The target is a nucleoside diphosphate kinase regulator from Erythrobacteraceae.

Target sequence: MSNADQSRPAIHLLDSEADRIADLAYMSKAKAPQAAARLIEEIDRAQIHTSDSLPDDVVTMLSEVDFIDENSGTSRSVTLVWPSEANIDEGRLSILSLVGSGLIGMQQGSSIEWPDRSDTPHILRIEKVSQPARPATEGDNSL

Starting nanobody, numbered sequentially along its chain: DVQLQASGGGSVQAGGSLRLSCVASQNISNAVLVGWYRQVPGSQRERVALIFLEYIYYAGSVEGRFTISRDNAKNSIYLQMNNLKPEDSAVYYCRAKFRKAYWGQGTQVTVSS

Here is the predicted structure of the unmutated complex.
């Protein structure tokens, strides 16, 4: 008779980012308690990847994320950044925000229910993940 | 392209009030941020107030005196400016960011002492 509660997929984290995200979450419990609690929970069950094994459509730091808020039907785009890089003029959203902490490690097509401080929870669906430009294969076209 | 048309500027004595309006050519509910910026000649454009997701920001020099709001049904962004000071004199620009950012043409606010 027992139903497992929610069995949402584990998030996916780059090995190069996972320790920094964990440290940030633990240090931010007082300042951003809801985001920190969410990050700590998700990090504990995350799948850790090297850059070669991470799917291209997973939200990582510096990813541009198009998402839809299913409550309002609005579609929006943000760039997920470290807190020191936040810039609300340019839609650069800290990982310690309520929305940002819900996006990290999520794969395109995934949805989450993210409670906010209102009576109505938000359901966010990731429509598209665009990764930052990466260097071309180095070392080789030394012409 | 999105067009933004700002209005509501004018001349007012110190202590007075103005309400700026900005009408967008498409539904602003999809804008990830909306805001007001201002510029005096020879200076950089500075942020005055904006709404970004769950956050509302005010510049320290206007906090408590200015109120930003949006009305998605009217595709409009507002700035209520109370207790105006001569230092608030500037051209005020509205801005809305969807994937790209779009600016209004500006409206002049002049506050005389």
């Amino acid at each position: 008779m027992s139903n497992a509660d929610q069995s949402r997929p584990a998030i996916h984290l780059l090995d190069s980012e996972a320790d920094r995200i964990a440290d940030l979450a633990y240090m931010s419990k007082a300042k951003a308690p809801q985001a920190a609690a969410r990050l700590i929970e998700e990090i504990d069950r995350a799948q850790i990847h090297t850059s070669d094994s991470l799917p291209d459509d997973v939200v990582t730091m510096l990813s541009e994320v198009d998402f839809i808020d299913e409550n309002s039907g609005t579609s929006r785009s943000v760039t997920l950044v470290w807190p020191s890089e936040a810039n609300i003029d340019e839609g650069r959203l800290s990982i310690l925000s309520l929305v940002g902490s819900g996006l990290i490690g999520m794969q395109q097509g995934s949805s989450i229910e993210w409670p906010d401080r209102s009576d109505t929870p938000h359901i966010l669906r990731i429509e598209k993940v665009s990764q930052p430009a990466r260097p071309a294969t180095e070392g080789d076209n030394s012409l | 392209d999105v067009q933004l048309q700002a209005s509501g500027g004018g001349s007012v004595q110190a202590g007075g009030s103005l309400r700026l309006s900005c009408v967008a050519s498409q539904n602003i509910s999809n804008a990830v941020l909306v805001g007001w910026y201002r510029q005096v000649p020879g200076s950089q454009r500075e942020r005055v107030a904006l709404i970004f997701l769950e956050y509302i920001y005010y510049a320290g020099s206007v906090e408590g005196r200015f109120t930003i709001s949006r009305d998605n049904a009217k595709n409009s962004i507002y700035l209520q400016m109370n207790n105006l000071k001569p230092e608030d004199s500037a051209v005020y620009y509205c801005r809305a960011k969807f994937r790209k950012a779009y600016w209004g043409q500006g409206t002049q606010v002049t506050v005389s002492s």

All structures and binding changes described here are computer predictions, not laboratory measurements.

## Variant 1: V32Q+K97S

The starting nanobody is the first template, the design on which substitutions are made. V32Q+K97S alters a CDR1 valine that rests against target R76 and a CDR3 lysine that lies against target E90.

Predicted binding is greatly reduced, and the template stays. The variant has no reliable placement on the target, so its contacts cannot be read. Losing a positive charge beside E90 may matter, but the two effects cannot be separated here.

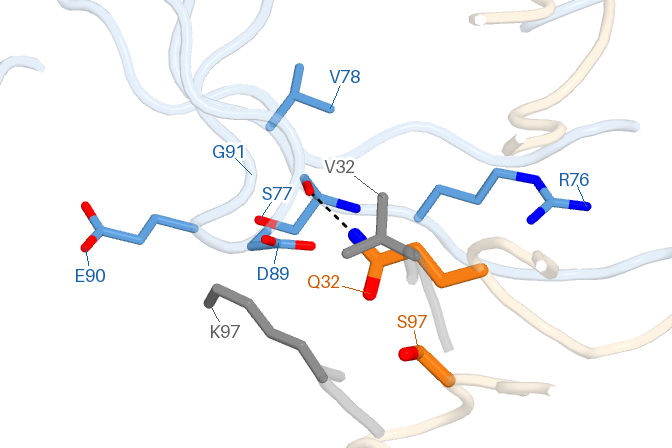
V32Q+K97S near target R76, D89 and E90, with old side chains in gray, new ones in orange and target residues in blue. Throughout, dashed lines are the polar contacts of just the one model drawn; the text counts only contacts that most of the models share.

## Variant 2: L33S

L33S replaces a CDR1 leucine that presses against target D89.

Predicted binding is improved, and this variant becomes the template. The serine only grazes target I88 and D89, while binder V32 loses contact with target R76 and binder F52 with target V78. The gain may come from removing a bulky, nonpolar group from beside a carboxylate, which prefers water or polar partners.

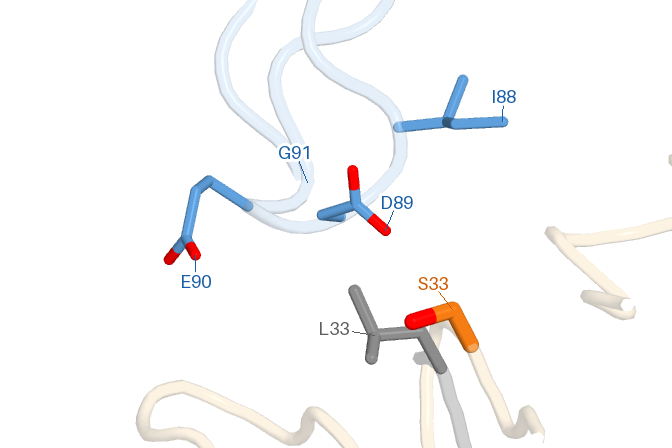
L33S beside target I88, D89, E90 and G91.

## Variant 3: F52Y

In CDR2, F52 sits against target I88, G91 and L93. F52Y adds a hydroxyl to its ring.

The substitution reduces predicted binding and is dropped. Tyrosine keeps the I88 and L93 contacts but loses G91, suggesting that the hydroxyl is hard to accommodate on this largely nonpolar patch.

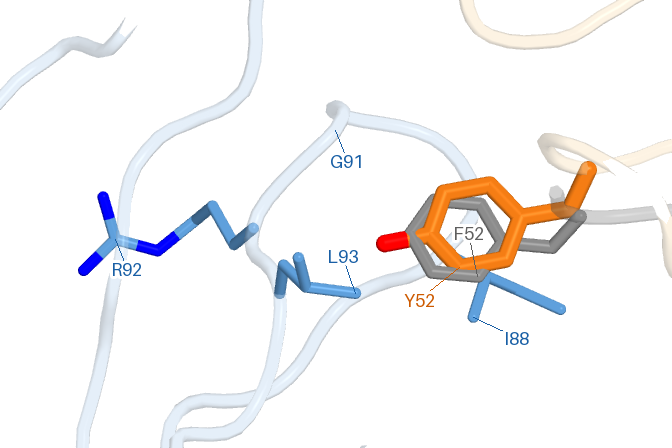
F52Y with target I88, G91, R92 and L93.

## Variant 4: A31D

A31D puts an acidic side chain in place of a CDR1 alanine that makes only glancing contact with target R76.

Predicted binding is sharply reduced, so alanine stays. No dependable bound arrangement emerges. Although aspartate could in principle pair with the arginine, its added size or charge may disturb the loop.

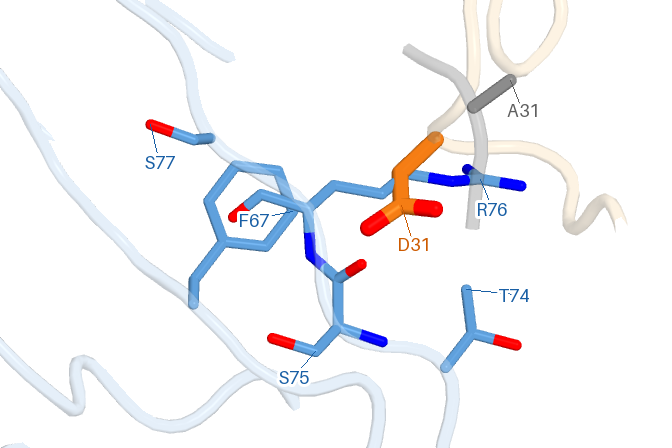
A31D overlaid on the template's pose, near target F67, S75 and R76.

## Variant 5: E54M

The CDR2 glutamate E54 leans on target W114. E54M exchanges it for a flexible, nonpolar methionine.

Predicted binding is reduced, and the template is kept. Methionine touches target W114 and D116, binder S29 gains contact with target T74, and binder L53 reaches target F67 and V78. These added contacts do not explain the result: touching more of the target need not help.

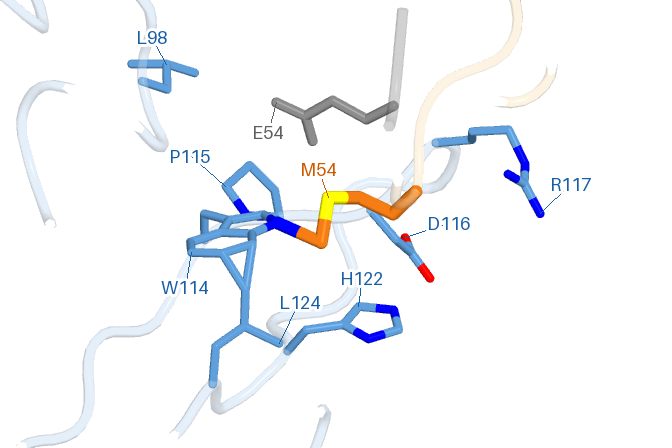
E54M among target L98, W114, D116 and R117.

## Variant 6: N30L

N30L replaces a CDR1 asparagine that hydrogen-bonds to the backbone of target S75.

The result is a large reduction in predicted binding, and asparagine is retained. The modelled complex is too uncertain to inspect. Leucine is similar in size but has no polar group in its side chain, so loss of the hydrogen bond is a likely cause.

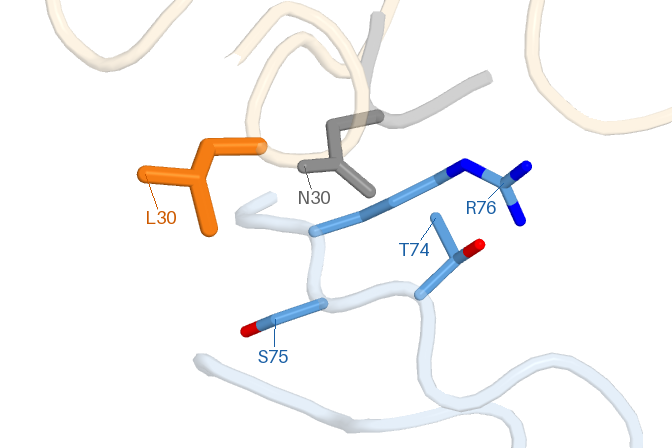
N30L next to target T74, S75 and R76.

## Variant 7: A31I

A31I places a branched, nonpolar side chain where the binder's alanine just brushes target R76.

Predicted binding is greatly reduced, and the variant is set aside with no convincing position on the target. Since isoleucine and aspartate both fare poorly, size looks a more likely problem than charge.

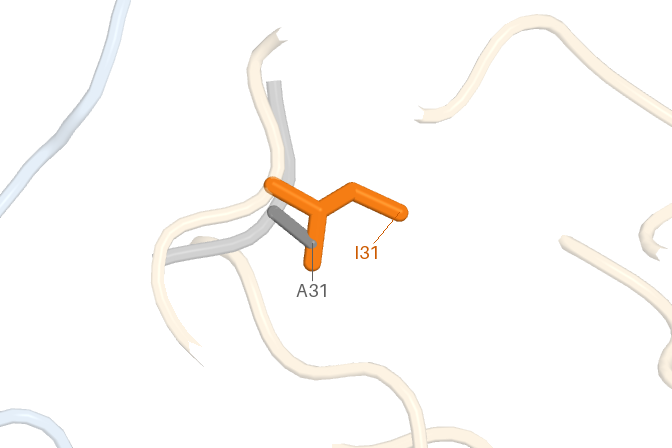
A31I overlaid on the template's pose, with no target residue near enough to draw.

## Variant 8: L53S+E54L

L53S+E54L changes two neighbors in CDR2. In the template, L53 nestles against target L93, V99 and W114, and E54 also touches W114.

Together they strongly reduce predicted binding, and neither is kept. The new contacts cannot be assigned. Serine probably covers the hydrophobic patch less well than leucine, but replacing E54 was already unfavorable in E54M, so either substitution could contribute.

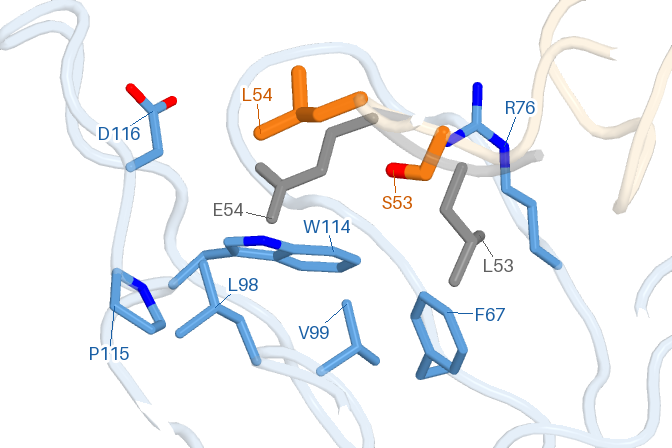
L53S+E54L overlaid on the template's pose, near target F67, L98, V99 and W114.

## Variant 9: A31Y

With A31Y, a large aromatic ring replaces the binder methyl group that lies at the edge of target R76.

Predicted binding is again much reduced, with no trustworthy docking, and A31 remains. Acidic, aliphatic and aromatic replacements now share one outcome. All are larger than alanine, which suggests that the loop needs a small residue here to hold its shape.

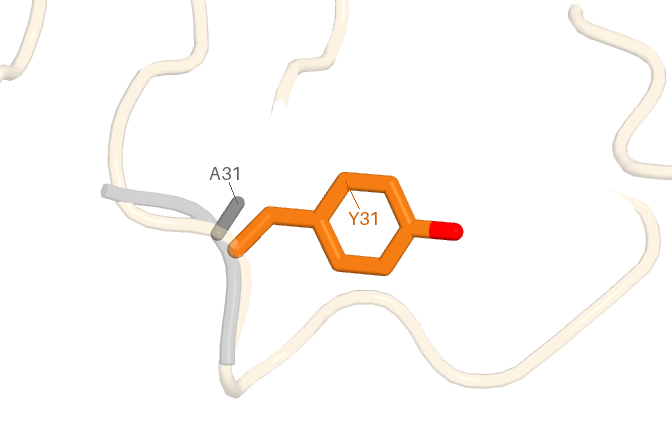
A31Y, with no target residue within drawing range.

## Variant 10: Y57L

Y57L swaps a CDR2 tyrosine that lies against target I88 for leucine.

This greatly reduces predicted binding, so the template stands. The variant's placement is uncertain. Leucine is chemically suited to an isoleucine partner, but it may lack the reach or flat face that the ring provides.

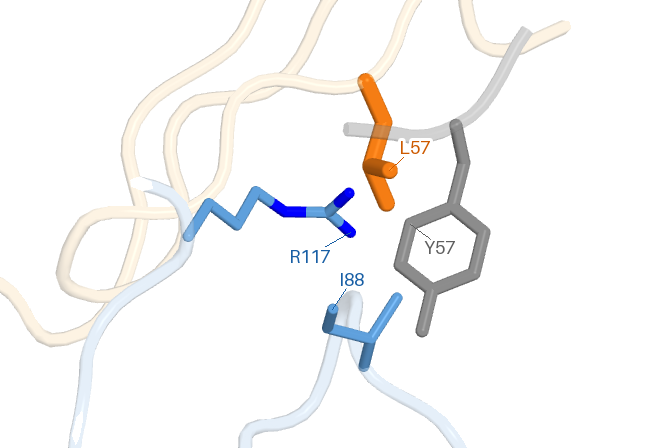
Y57L with target I88 and R117.

## Variant 11: R99Q

In CDR3, R99 forms salt bridges with target E64 and D66. R99Q substitutes a shorter, neutral amide.

Predicted binding is steeply reduced, and the substitution is discarded. No reliable complex is available to show what glutamine does. It plausibly gives up the salt bridges without supplying a useful alternative contact to this acidic strand.

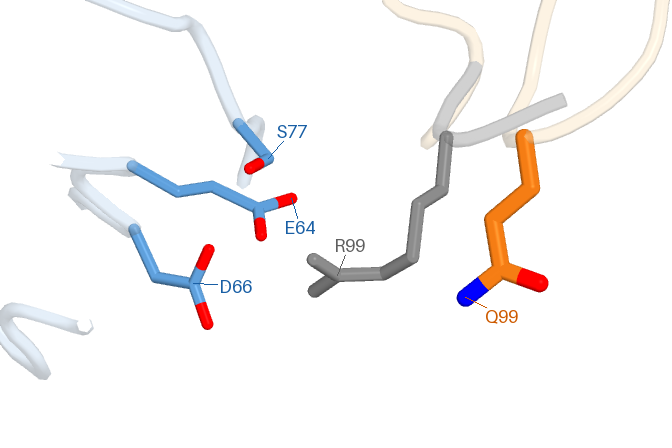
R99Q near target E64, D66 and S77.

## Variant 12: S29Q

S29Q lengthens a polar CDR1 residue that makes a backbone hydrogen bond to target R76.

Predicted binding is improved, and the template now carries S29Q+L33S. Glutamine keeps the same backbone bond, so that contact does not explain the gain. Its longer side chain may reach further along the neighboring target strand.

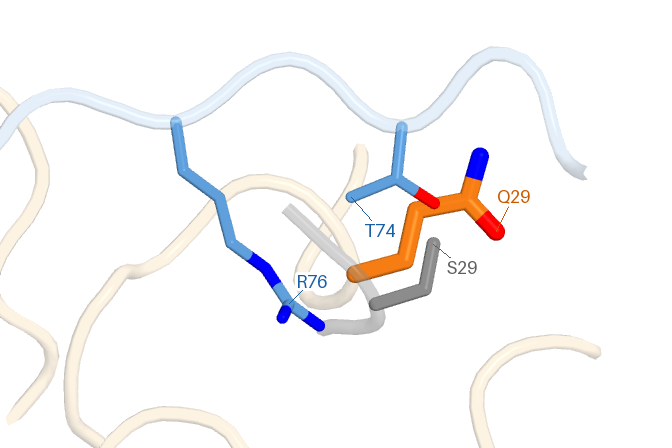
S29Q beside target T74 and R76.

## Variant 13: N30L

N30L is now made on the template containing Q29. Here the binder's asparagine both rests against target S75 and hydrogen-bonds to its backbone.

As before, predicted binding is greatly reduced, no clear bound arrangement appears, and N30 stays. The same result on two templates strengthens the inference that its polar side chain helps anchor CDR1.

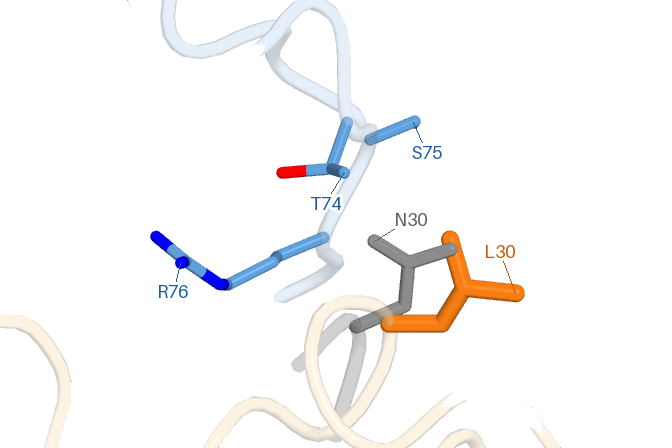
N30L on the updated template, with target T74, S75 and R76.

## Variant 14: S33A+R99H

S33A+R99H changes the CDR1 serine that lightly touches target I88 and D89, along with the CDR3 arginine paired with target E64 and D66.

The pair improves predicted binding, and both substitutions enter the template. A33 only skims target I88, while H99 hydrogen-bonds to target E64. The salt bridges are therefore dispensable in this setting, and histidine's rigid ring may present a hydrogen-bonding group better than glutamine does. Alanine keeps position 33 small. Neither substitution is tested alone, so neither can be given the credit.

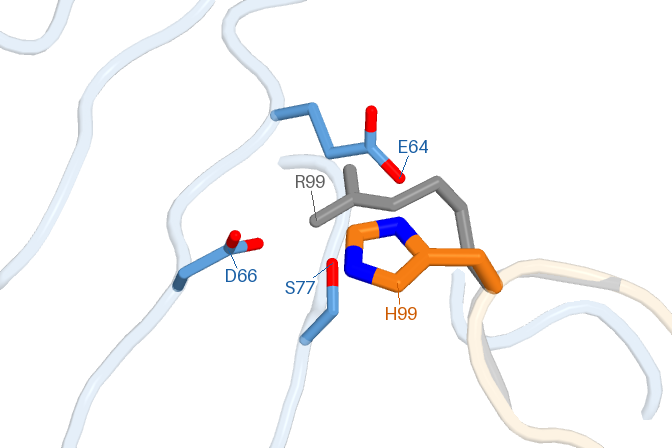
The R99H substitution of this pair, with target E64, D66 and S77.

## Variant 15: F52L

F52L puts a smaller aliphatic side chain in place of the binder ring that covers target I88, G91 and L93.

Predicted binding is reduced, and phenylalanine is kept. Like tyrosine, leucine holds on to I88 and L93 but loses G91. Nonpolar character alone seems insufficient, and the patch probably favors the particular shape of phenylalanine.

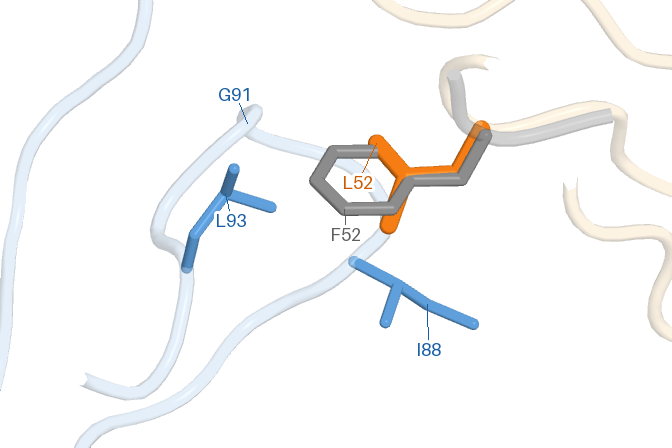
F52L against target I88, G91 and L93.

## Variant 16: Q29W

In the current template, Q29 lies against target T74 as well as making its backbone hydrogen bond to target R76. Q29W introduces a bulky indole ring.

With tryptophan, predicted binding is reduced, so glutamine remains. The backbone bond survives, but the T74 contact disappears. A flexible polar side chain may follow this strand more easily than a rigid ring can.

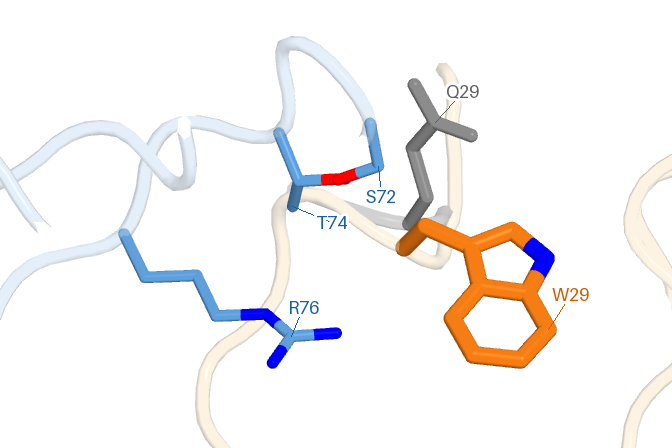
Q29W near target S72, T74 and R76.

## Variant 17: K97A

K97A trims the CDR3 lysine that runs alongside target E90 to a methyl group.

A large reduction in predicted binding follows, and lysine is retained. The variant cannot be placed with confidence. Alanine presumably loses both the contact and the favorable charge near E90, which suggests that K97S could have been enough to harm the first variant.

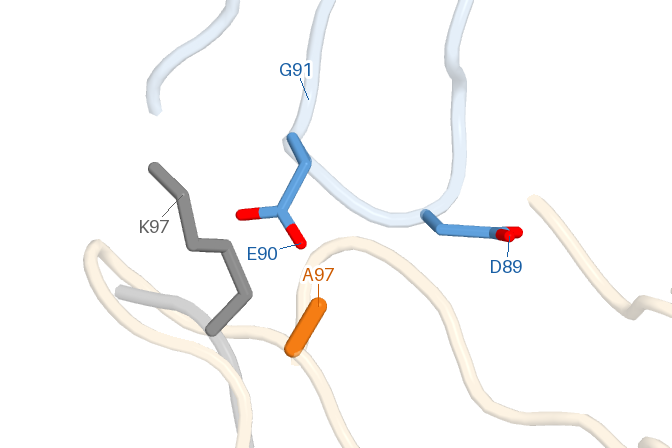
K97A with target D89, E90 and G91.

## Variant 18: F52W

F52W enlarges the CDR2 ring that contacts target I88, G91 and L93.

Predicted binding is greatly reduced, more than with tyrosine or leucine, and the template stays. No credible bound position emerges. The indole is probably too large for a site that closely fits phenylalanine.

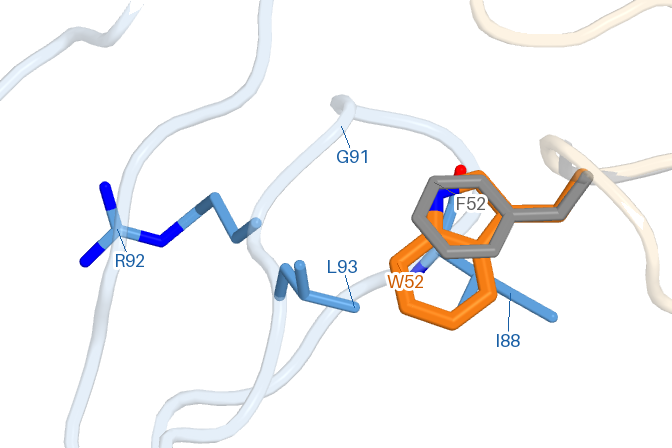
F52W overlaid on the template's pose, with target I88, G91, R92 and L93.

## The resulting design and what the target favors

The best design is variant 14, which differs from the start by S29Q+L33A+R99H. Its predicted binding is greatly improved over the starting nanobody, although the modelled interface is only moderately confident.

Final sequence: DVQLQASGGGSVQAGGSLRLSCVASQNIQNAVAVGWYRQVPGSQRERVALIFLEYIYYAGSVEGRFTISRDNAKNSIYLQMNNLKPEDSAVYYCRAKFHKAYWGQGTQVTVSS

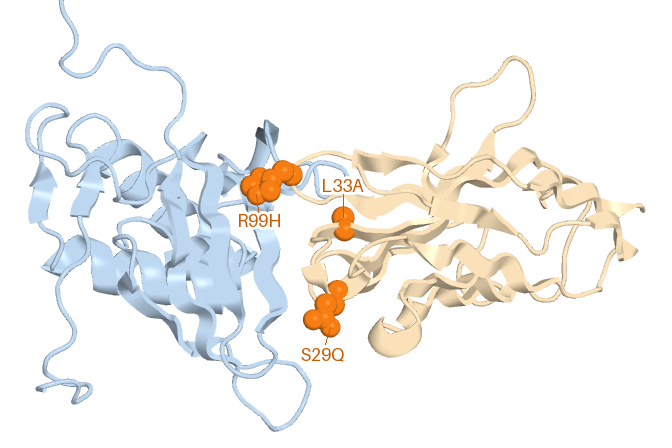
The whole final complex, with the target in pale blue, the binder in pale orange and the side chains that differ from the start as orange spheres.

The predictions favor a binder that surrounds the target's I88–E90 loop with matching chemistry. Binder L50, F52 and Y57 cover target I88, with F52 extending to target G91 and L93. Phenylalanine is preferred at 52 over tyrosine, leucine and especially tryptophan, and tyrosine is strongly preferred over leucine at 57.

The acidic part of that loop is met by polar and positive groups. Binder Y37 and R47 engage target D89, while binder R95 bonds to the D89 backbone and pairs with target E90. These roles come from the modelled structure alone, whereas the substitutions support keeping the long, positive K97 beside target E90.

Along the target's T74–R76 strand, the predictions favor glutamine at binder position 29 and a hydrogen-bonding asparagine at 30. Elsewhere in CDR1, small residues do best: alanine at 31, and serine or alanine at 33. Facing target E64, binder position 99 does well with arginine, or with histidine alongside A33, and poorly with glutamine. Binder L53 and E54 are best left in place on this evidence, although it is binder Y55 that contacts target W114 in the final model.

The changes to avoid, by these predictions, are added bulk at 31, a bulky leucine at 33, tryptophan at 29, nonpolar replacements at 30 or 54, reshaped side chains at 52 or 57, and a shortened, uncharged residue at 97.